The surface that the binder covers on its target, the bacterial tRNA threonylcarbamoyladenosine biosynthesis protein TsaE, is a set of strands bordered by helices and loops. The binder is a 69-residue minibinder. Every complex described here is a computed model, and every outcome is a prediction rather than a measurement.

Target sequence: MYPDARAVASYRVDLEGLDALANTLIGIGGGVRVWLIFGEMGSGKTTLIKALCAALGVTDTVSSPSFSIVNEYPLGDEKVYHFDFYRIRSEQEAYDIGTEEYFYSGSYCFVEWPEKIPSLIPARHVAVSITAGDDDERTIAIAIHDGEAETRF

Starting binder sequence: SRFVLENAKEMLKVFATKKDLKEFLEIFFNHETKVGFARSKREGTDKFSEETYKEYKKELDKFIKENLQ

Predicted complex (target, then binder):
Amino acid sequence: MYPDARAVASYRVDLEGLDALANTLIGIGGGVRVWLIFGEMGSGKTTLIKALCAALGVTDTVSSPSFSIVNEYPLGDEKVYHFDFYRIRSEQEAYDIGTEEYFYSGSYCFVEWPEKIPSLIPARHVAVSITAGDDDERTIAIAIHDGEAETRF
Amino acid sequence: SRFVLENAKEMLKVFATKKDLKEFLEIFFNHETKVGFARSKREGTDKFSEETYKEYKKELDKFIKENLQ
């Protein structure tokens, strides 16, 4: 499916509309499990991740990890992982908790502050940005990196 | 490594404002280049060098100037 396989899409929603949009975003992701969530502090990254987790069926309260780097939430026989790398001092810290094992586990991983761990980013991932506009408006953009061959070295 | 640059025209079609697209391109360009530098360091190669970054940055800046003003 041409547009779905290569999708770059953009949506304008208020924060209240993130729940409804999250179902659409999960569908667009096409089963890609590692999701990188970009945005400034206060843009709504954790709110969006909460909505994405709810769209998958997570019923637990989802919140950003406060002093652990990763939280896990049950989803039937599977898990969903929520990472926040804001506080790490080096990629070695992310490596030491086994981040790559999570990223290749087949479970959904939602990652805040992925710019802190560039060497650990898998080729196959979804990238989402959330940008605050006027009032409660947010622009949500999604791009699918399906892990196909690089176009250039 | 060139996803932002290769898809910028398509992105023009789907973003509501030029400001929103500019912010998205800058975020993802930074992401792609950080991954590129980190991958080259890990592999011990010069596949993504400072020279490559400068060339890509120039290309991005030209696109922004020509399309997003």
């Amino acid at each position: 499916m041409y547009p779905d396989a290569r999708a770059v899409a953009s949506y304008r929603v208020d924060l209240e509309g993130l729940d409804a949009l999250a179902n659409t975003l999960i569908g667009i992701g096409g089963g890609v499990r590692v999701w990188l969530i970009f945005g400034e502090m206060g843009s709504g990254k954790t709110t969006l991740i909460k909505a994405l987790c709810a769209a998958l069926g997570v019923t637990d309260t989802v919140s950003s990890p406060s002093f652990s780097i990763v939280n896990e939430y049950p989803l039937g026989d599977e898990k969903v992982y929520h990472f926040d790398f804001y506080r790490i001092r080096s990629e070695q810290e992310a490596y030491d908790i086994g981040t790559e094992e999570y990223f290749y586990s087949g479970s959904y991983c939602f990652v805040e502050w992925p710019e802190k761990i560039p060497s650990l980013i898998p080729a196959r991932h979804v990238a989402v940005s959330i940008t605050a506009g006027d009032d409660d408006e947010r622009t949500i953009a999604i791009a699918i990196h399906d892990g196909e061959a690089e176009t250039r070295f | 490594s060139r996803f932002v640059l290769e898809n910028a025209k398509e992105m023009l079609k789907v973003f509501a404002t030029k400001k929103d697209l500019k912010e998205f391109l800058e975020i993802f360009f930074n992401h792609e280049t950080k991954v590129g530098f980190a991958r080259s360091k890990r592999e011990g190669t010069d596949k993504f060098s400072e020279e490559t970054y400068k060339e890509y940055k120039k290309e991005l800046d030209k696109f922004i100037k020509e399309n997003l003003q």

Each round mutates the binder and is compared with the baseline, the best design so far. Mutations carry forward only when they improve on it.

What happens when E6Q, in the binder's first helix, is paired with K47I, in a loop? The starting design has no reliable placement on the target, so neither original residue has contacts to describe. The pair ranks about the same. Its placement is equally uncertain, leaving no structural explanation.

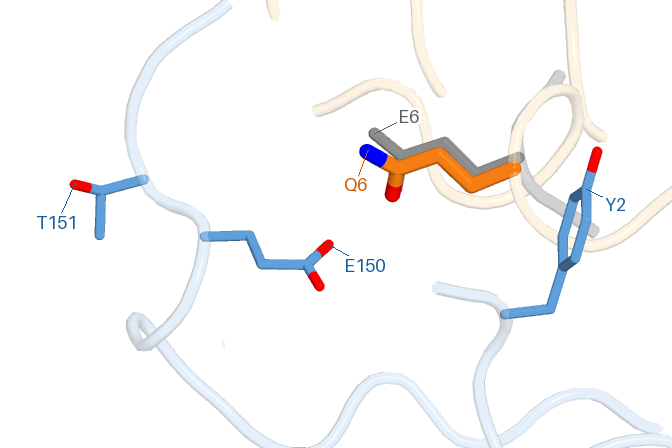
The E6Q mutation, with the old side chain in gray, the new one in orange, and target Y2, E150 and T151 in blue. Each close-up shows one of several predicted models, with close polar atoms joined by dashes; the text counts only contacts that most of the models share.

How does the binder fare with V14A in the first helix and H31N in the second? Again, the original residues have no dependable contacts. This variant is predicted to bind worse. Both side chains shrink, but without a settled complex the loss cannot be traced to either.

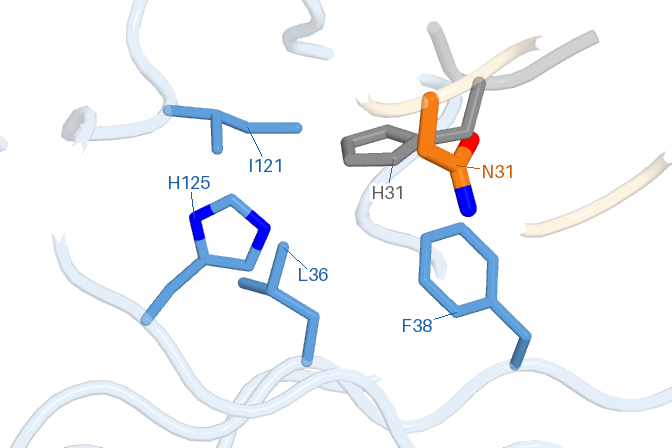
H31N, shown with target L36, F38, I121 and H125.

What does T17D do in the loop after the first helix? The threonine's partners, if any, are unknown. The design comes out far ahead in the prediction and becomes the baseline. It now has a well-defined placement, with binder D17 lying against target R12 and forming a salt bridge. Pairing a carboxylate with this arginine probably helps fix the binder's position.

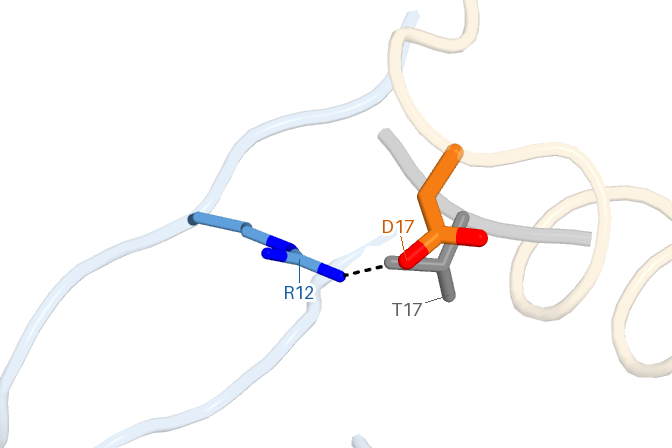
T17D, shown with target R12.

With D17 in place, what is the effect of V14A alone? The valine only grazes target R6, V8, A9 and S10. The mutation is expected to hurt. Alanine keeps just a faint contact with target V8, and binder H31 loses its contact with target I121. The valine's bulk may help seat the binder even though its own contacts are light.

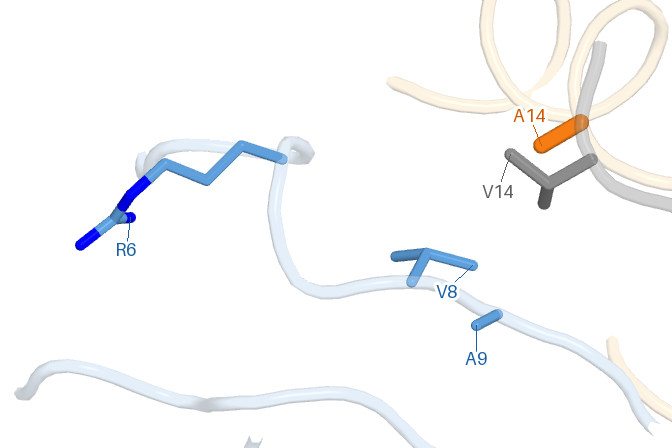
V14A beside target R6, V8 and A9.

Where does E32M, in the second helix, rank? The glutamate makes only a glancing contact with target H145. The variant ranks far lower, and the binder can no longer be placed with confidence. So light a contact does not explain so large a loss, though the negative charge may matter.

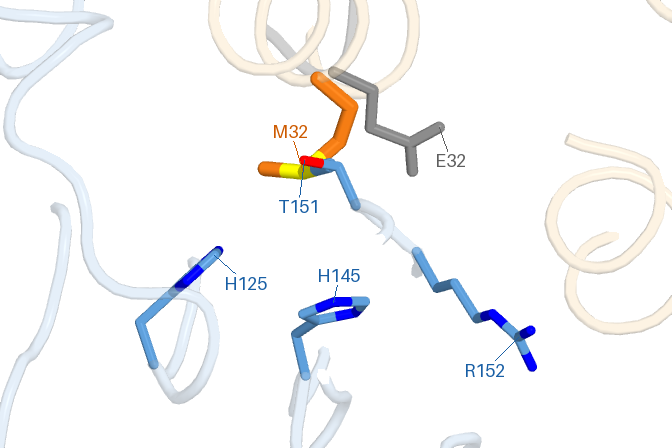
E32M with target H125, H145, T151 and R152.

What comes of combining V14R with D20S? Binder V14 skims target R6 and V8 through S10, while binder D20, in the second helix, forms a salt bridge with target R12 and rests against T139, hydrogen-bonding to it. The combination is computed to be unfavorable. The binder shifts, and its R14 hydrogen-bonds to the backbone of target V8 and S10, while its E32 and Y56 gain hydrogen bonds to target H145 and F153. Binder S20 still touches target T139 but loses both polar links. That loss may outweigh the gains, although neither mutation is isolated.

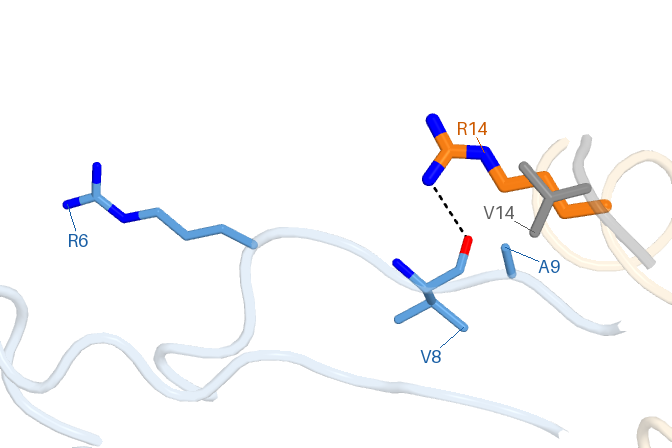
V14R beside target R6, V8 and A9.

How does F3M affect the design? This first-helix phenylalanine nestles against target A7, V8, A143, I144 and H145. The mutant is predicted to bind far worse. Methionine merely brushes target R6, and binder D20 loses its hydrogen bond to target T139. A broad, rigid ring seems to fill this largely nonpolar patch in a way the flexible chain does not.

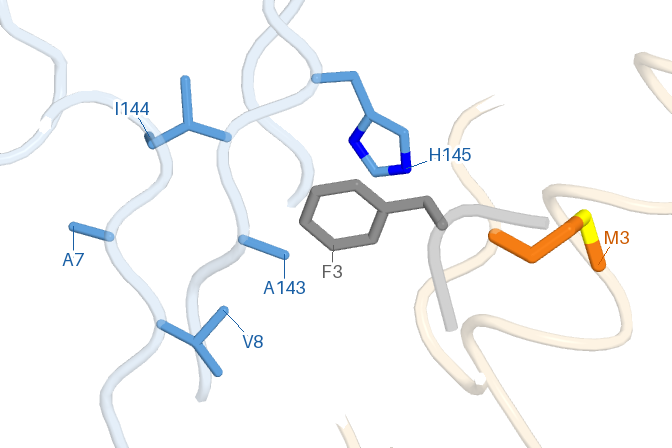
F3M with target A7, V8, A143, I144 and H145.

What about the same exchange in the second helix, F28M? Here the ring lies across target A127, V128, S129 and A143. This design ranks far higher, and M28 joins D17 in the baseline. Methionine keeps the contact with target A127, while binder F24 now reaches target A143. The slimmer side chain plausibly relieves crowding and lets its neighbor settle onto the strands.

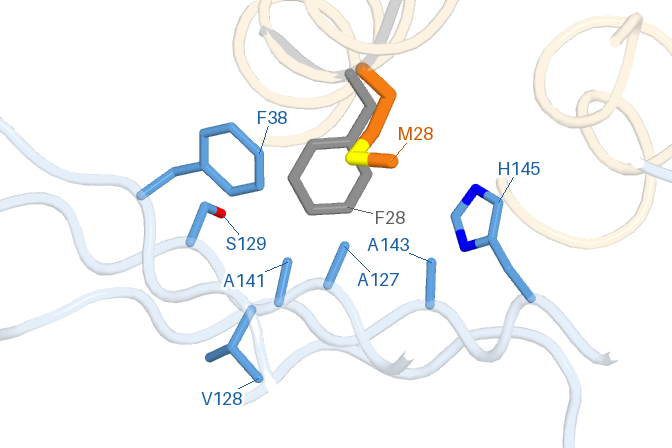
F28M with target residues including F38, A127, S129 and A143.

What follows from reversing a charge with E23K? The glutamate, in the second helix, leans on target T131. The prediction is essentially unchanged, so the baseline stays. Lysine hardly reaches T131, and binder F3 loses contact with target A7 and V8, suggesting that these particular contacts can loosen at little cost.

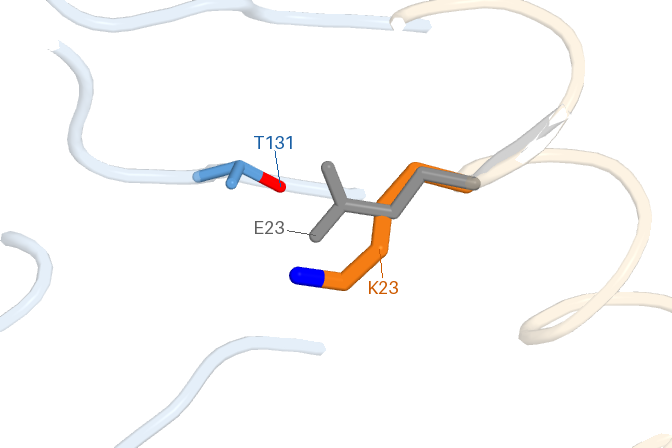
E23K beside target T131.

How does R39T compare with the baseline? From the second helix, the arginine hydrogen-bonds to the backbone of target I121. The variant comes out behind in the prediction. Threonine makes no lasting contact with the target, probably because it is too short to span the gap.

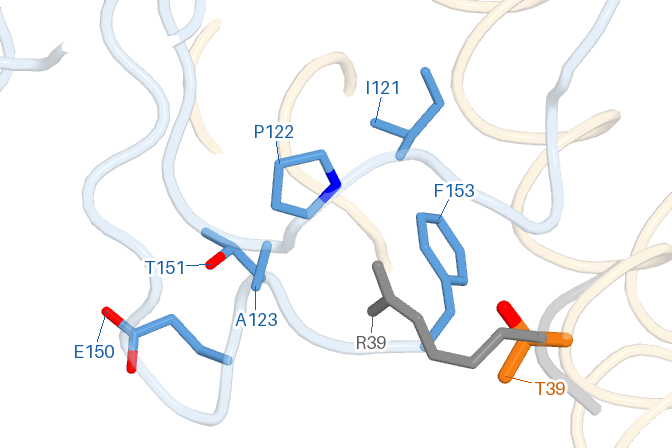
R39T with target residues including I121, A123, E150 and F153.

One helical turn along, what does R42Y do? This arginine forms a salt bridge with target E100 and a hydrogen bond to the backbone of target S119. The mutation is computed to be strongly unfavorable. Tyrosine finds no stable partner, and a new contact between binder K34 and target P118 does not compensate. The site appears to call for a long, positively charged hydrogen-bond donor.

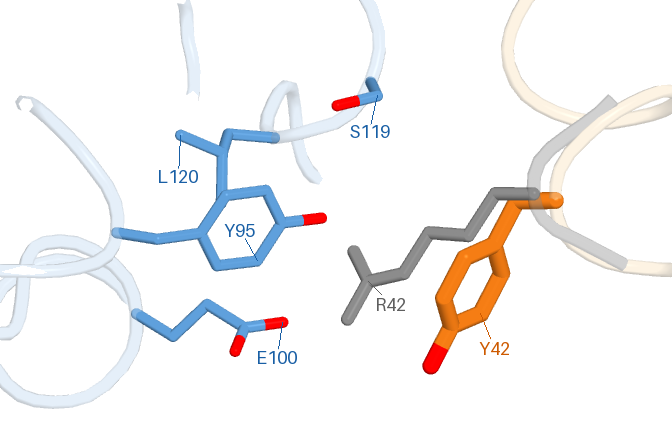
R42Y with target Y95, E100, S119 and L120.

What is the result of enlarging a ring with H31W? The histidine sits against target F38 and I121 and hydrogen-bonds to H125. The mutation is expected to hurt a great deal. Tryptophan spreads over target L36, F38, P114, E115, P118 and I121, but the hydrogen bond disappears and binder V35 parts from target I121. Wider coverage apparently cannot replace the compact, polar fit of histidine.

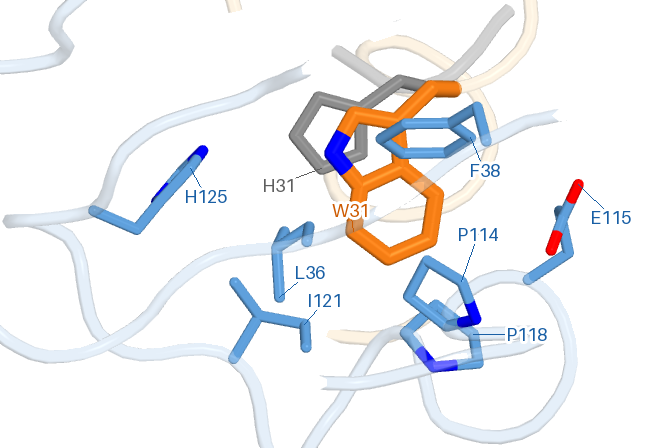
H31W with target residues including F38, P118, I121 and H125.

How do I27V and R42E, both in the second helix, perform together? Binder I27 rests on target F38, and binder R42 links to target E100 and S119. The pair ranks far lower. Valine still meets F38, whereas glutamate only brushes S119. Repulsion from target E100 is a likely contributor, but this round cannot separate the two mutations.

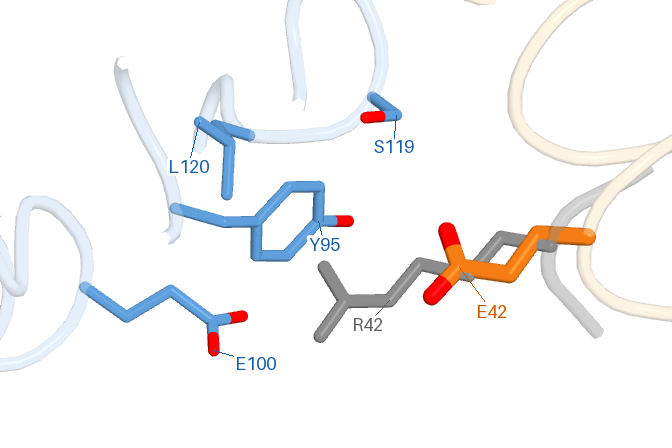
R42E with target Y95, E100, S119 and L120.

What happens with two loop mutations, S1I and F48D? Binder S1 touches target E150, and binder F48 lies against target F153. The design falls far behind in the prediction. Isoleucine only skims target A149 and T151, and aspartate holds no steady contact. Binder F3 also loses part of its patch, and binder R39 its backbone hydrogen bond. Exchanging an aromatic contact for a charge could be costly, though either mutation may be responsible.

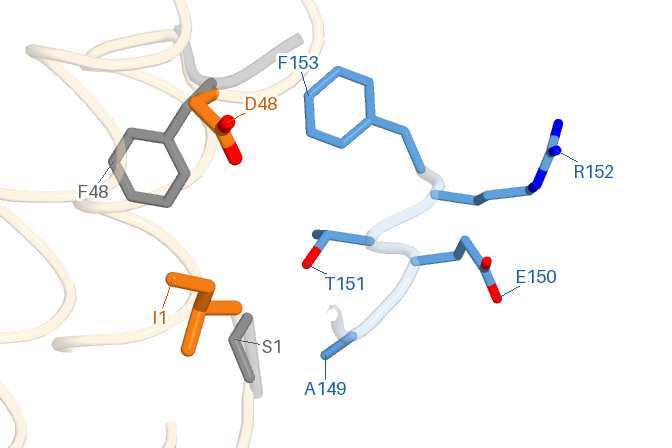
S1I and F48D with target A149 through F153.

How does the design respond to N7F in the first helix? The asparagine is in marginal contact with target A7. Predicted binding is much worse. The new ring settles on target A5 and the binder shifts, gaining contacts through its E32 and K34 while its F3 leaves target A7, V8 and A143. The added bulk probably pries F3 out of position.

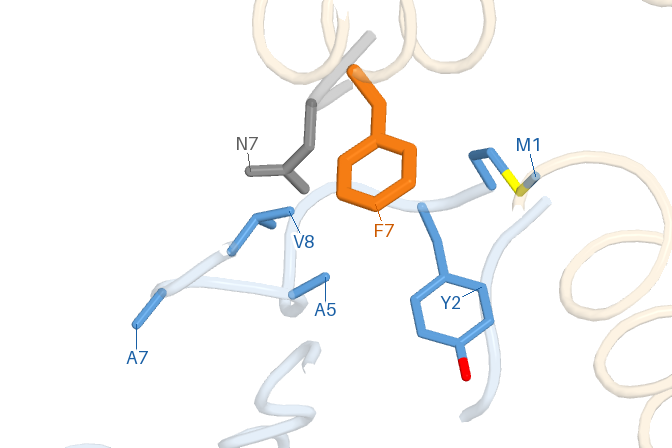
N7F with target M1, Y2, A5, A7 and V8.

What does R42E do by itself? In the baseline, the arginine still engages target E100 and the backbone of S119. The variant ranks lower. Glutamate just grazes target Y95 and S119, consistent with a need for positive charge here. The drop is smaller than with I27V included, hinting that shortening binder I27 adds a cost in that pairing.

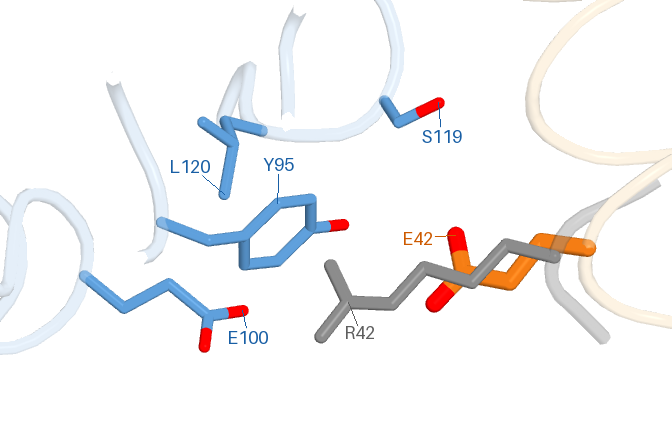
R42E, shown with target Y95, E100, S119 and L120.

Where does the combination of R2L and K34A land? Binder R2, in a loop, lightly touches target R152, while binder K34, in the second helix, hydrogen-bonds to the backbone of target E115. The pair is predicted to bind better and enters the baseline. Leucine rests against target F153, and alanine gives up the hydrogen bond, only brushing target P118. Replacing a positive charge near target R152 with a nonpolar contact may help, but neither mutation can be credited alone.

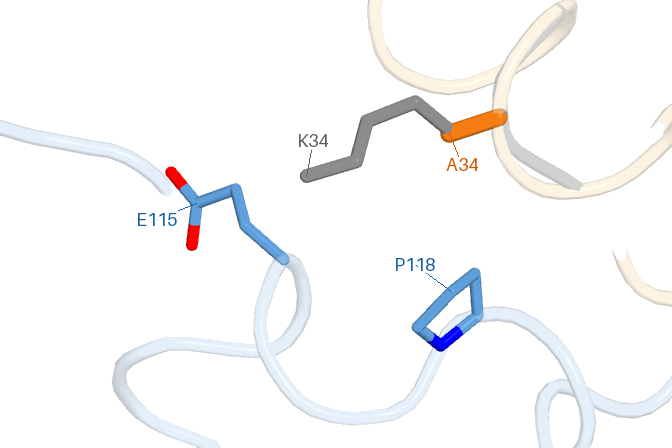
K34A beside target E115 and P118.

The best design overall carries R2L, T17D, F28M and K34A. It ranks far higher than the start and has a confidently modeled interface.

Final binder sequence: SLFVLENAKEMLKVFADKKDLKEFLEIMFNHETAVGFARSKREGTDKFSEETYKEYKKELDKFIKENLQ

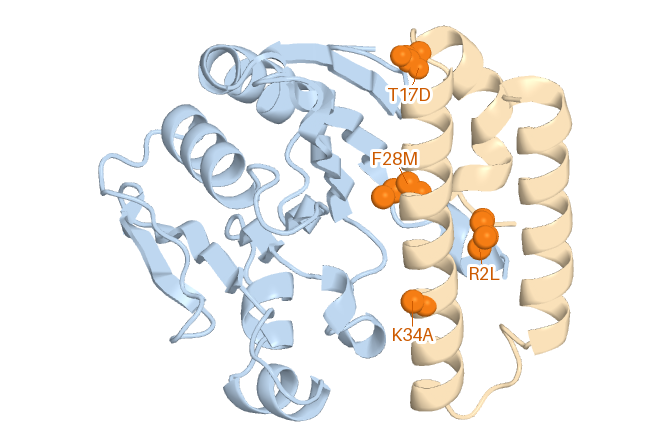
The whole final complex, with the target in pale blue, the binder in pale orange, and side chains that differ from the start as orange spheres.

Against this target, the predictions favor a closely fitted nonpolar center flanked by complementary charges. Acidic binder residues D17 and D20 pair with target R12. Farther along, long basic side chains are preferred, with binder R39 reaching target E150 and the I121 backbone, and binder R42 reaching target E100 and the S119 backbone.

Elsewhere, the models favor an aromatic ring at binder position 3 against target A143 and H145, valine at 14, and a flexible methionine at 28 that sits on the strands alongside binder F24 and I27. Histidine suits binder position 31, where it can hydrogen-bond to target H125, and the nonpolar binder residues L2 and F48 meet target F153. The predictions argue against adding bulky rings at binder positions 7 or 31, keeping phenylalanine at 28, putting methionine at 3 or 32, or giving up either arginine at 39 and 42.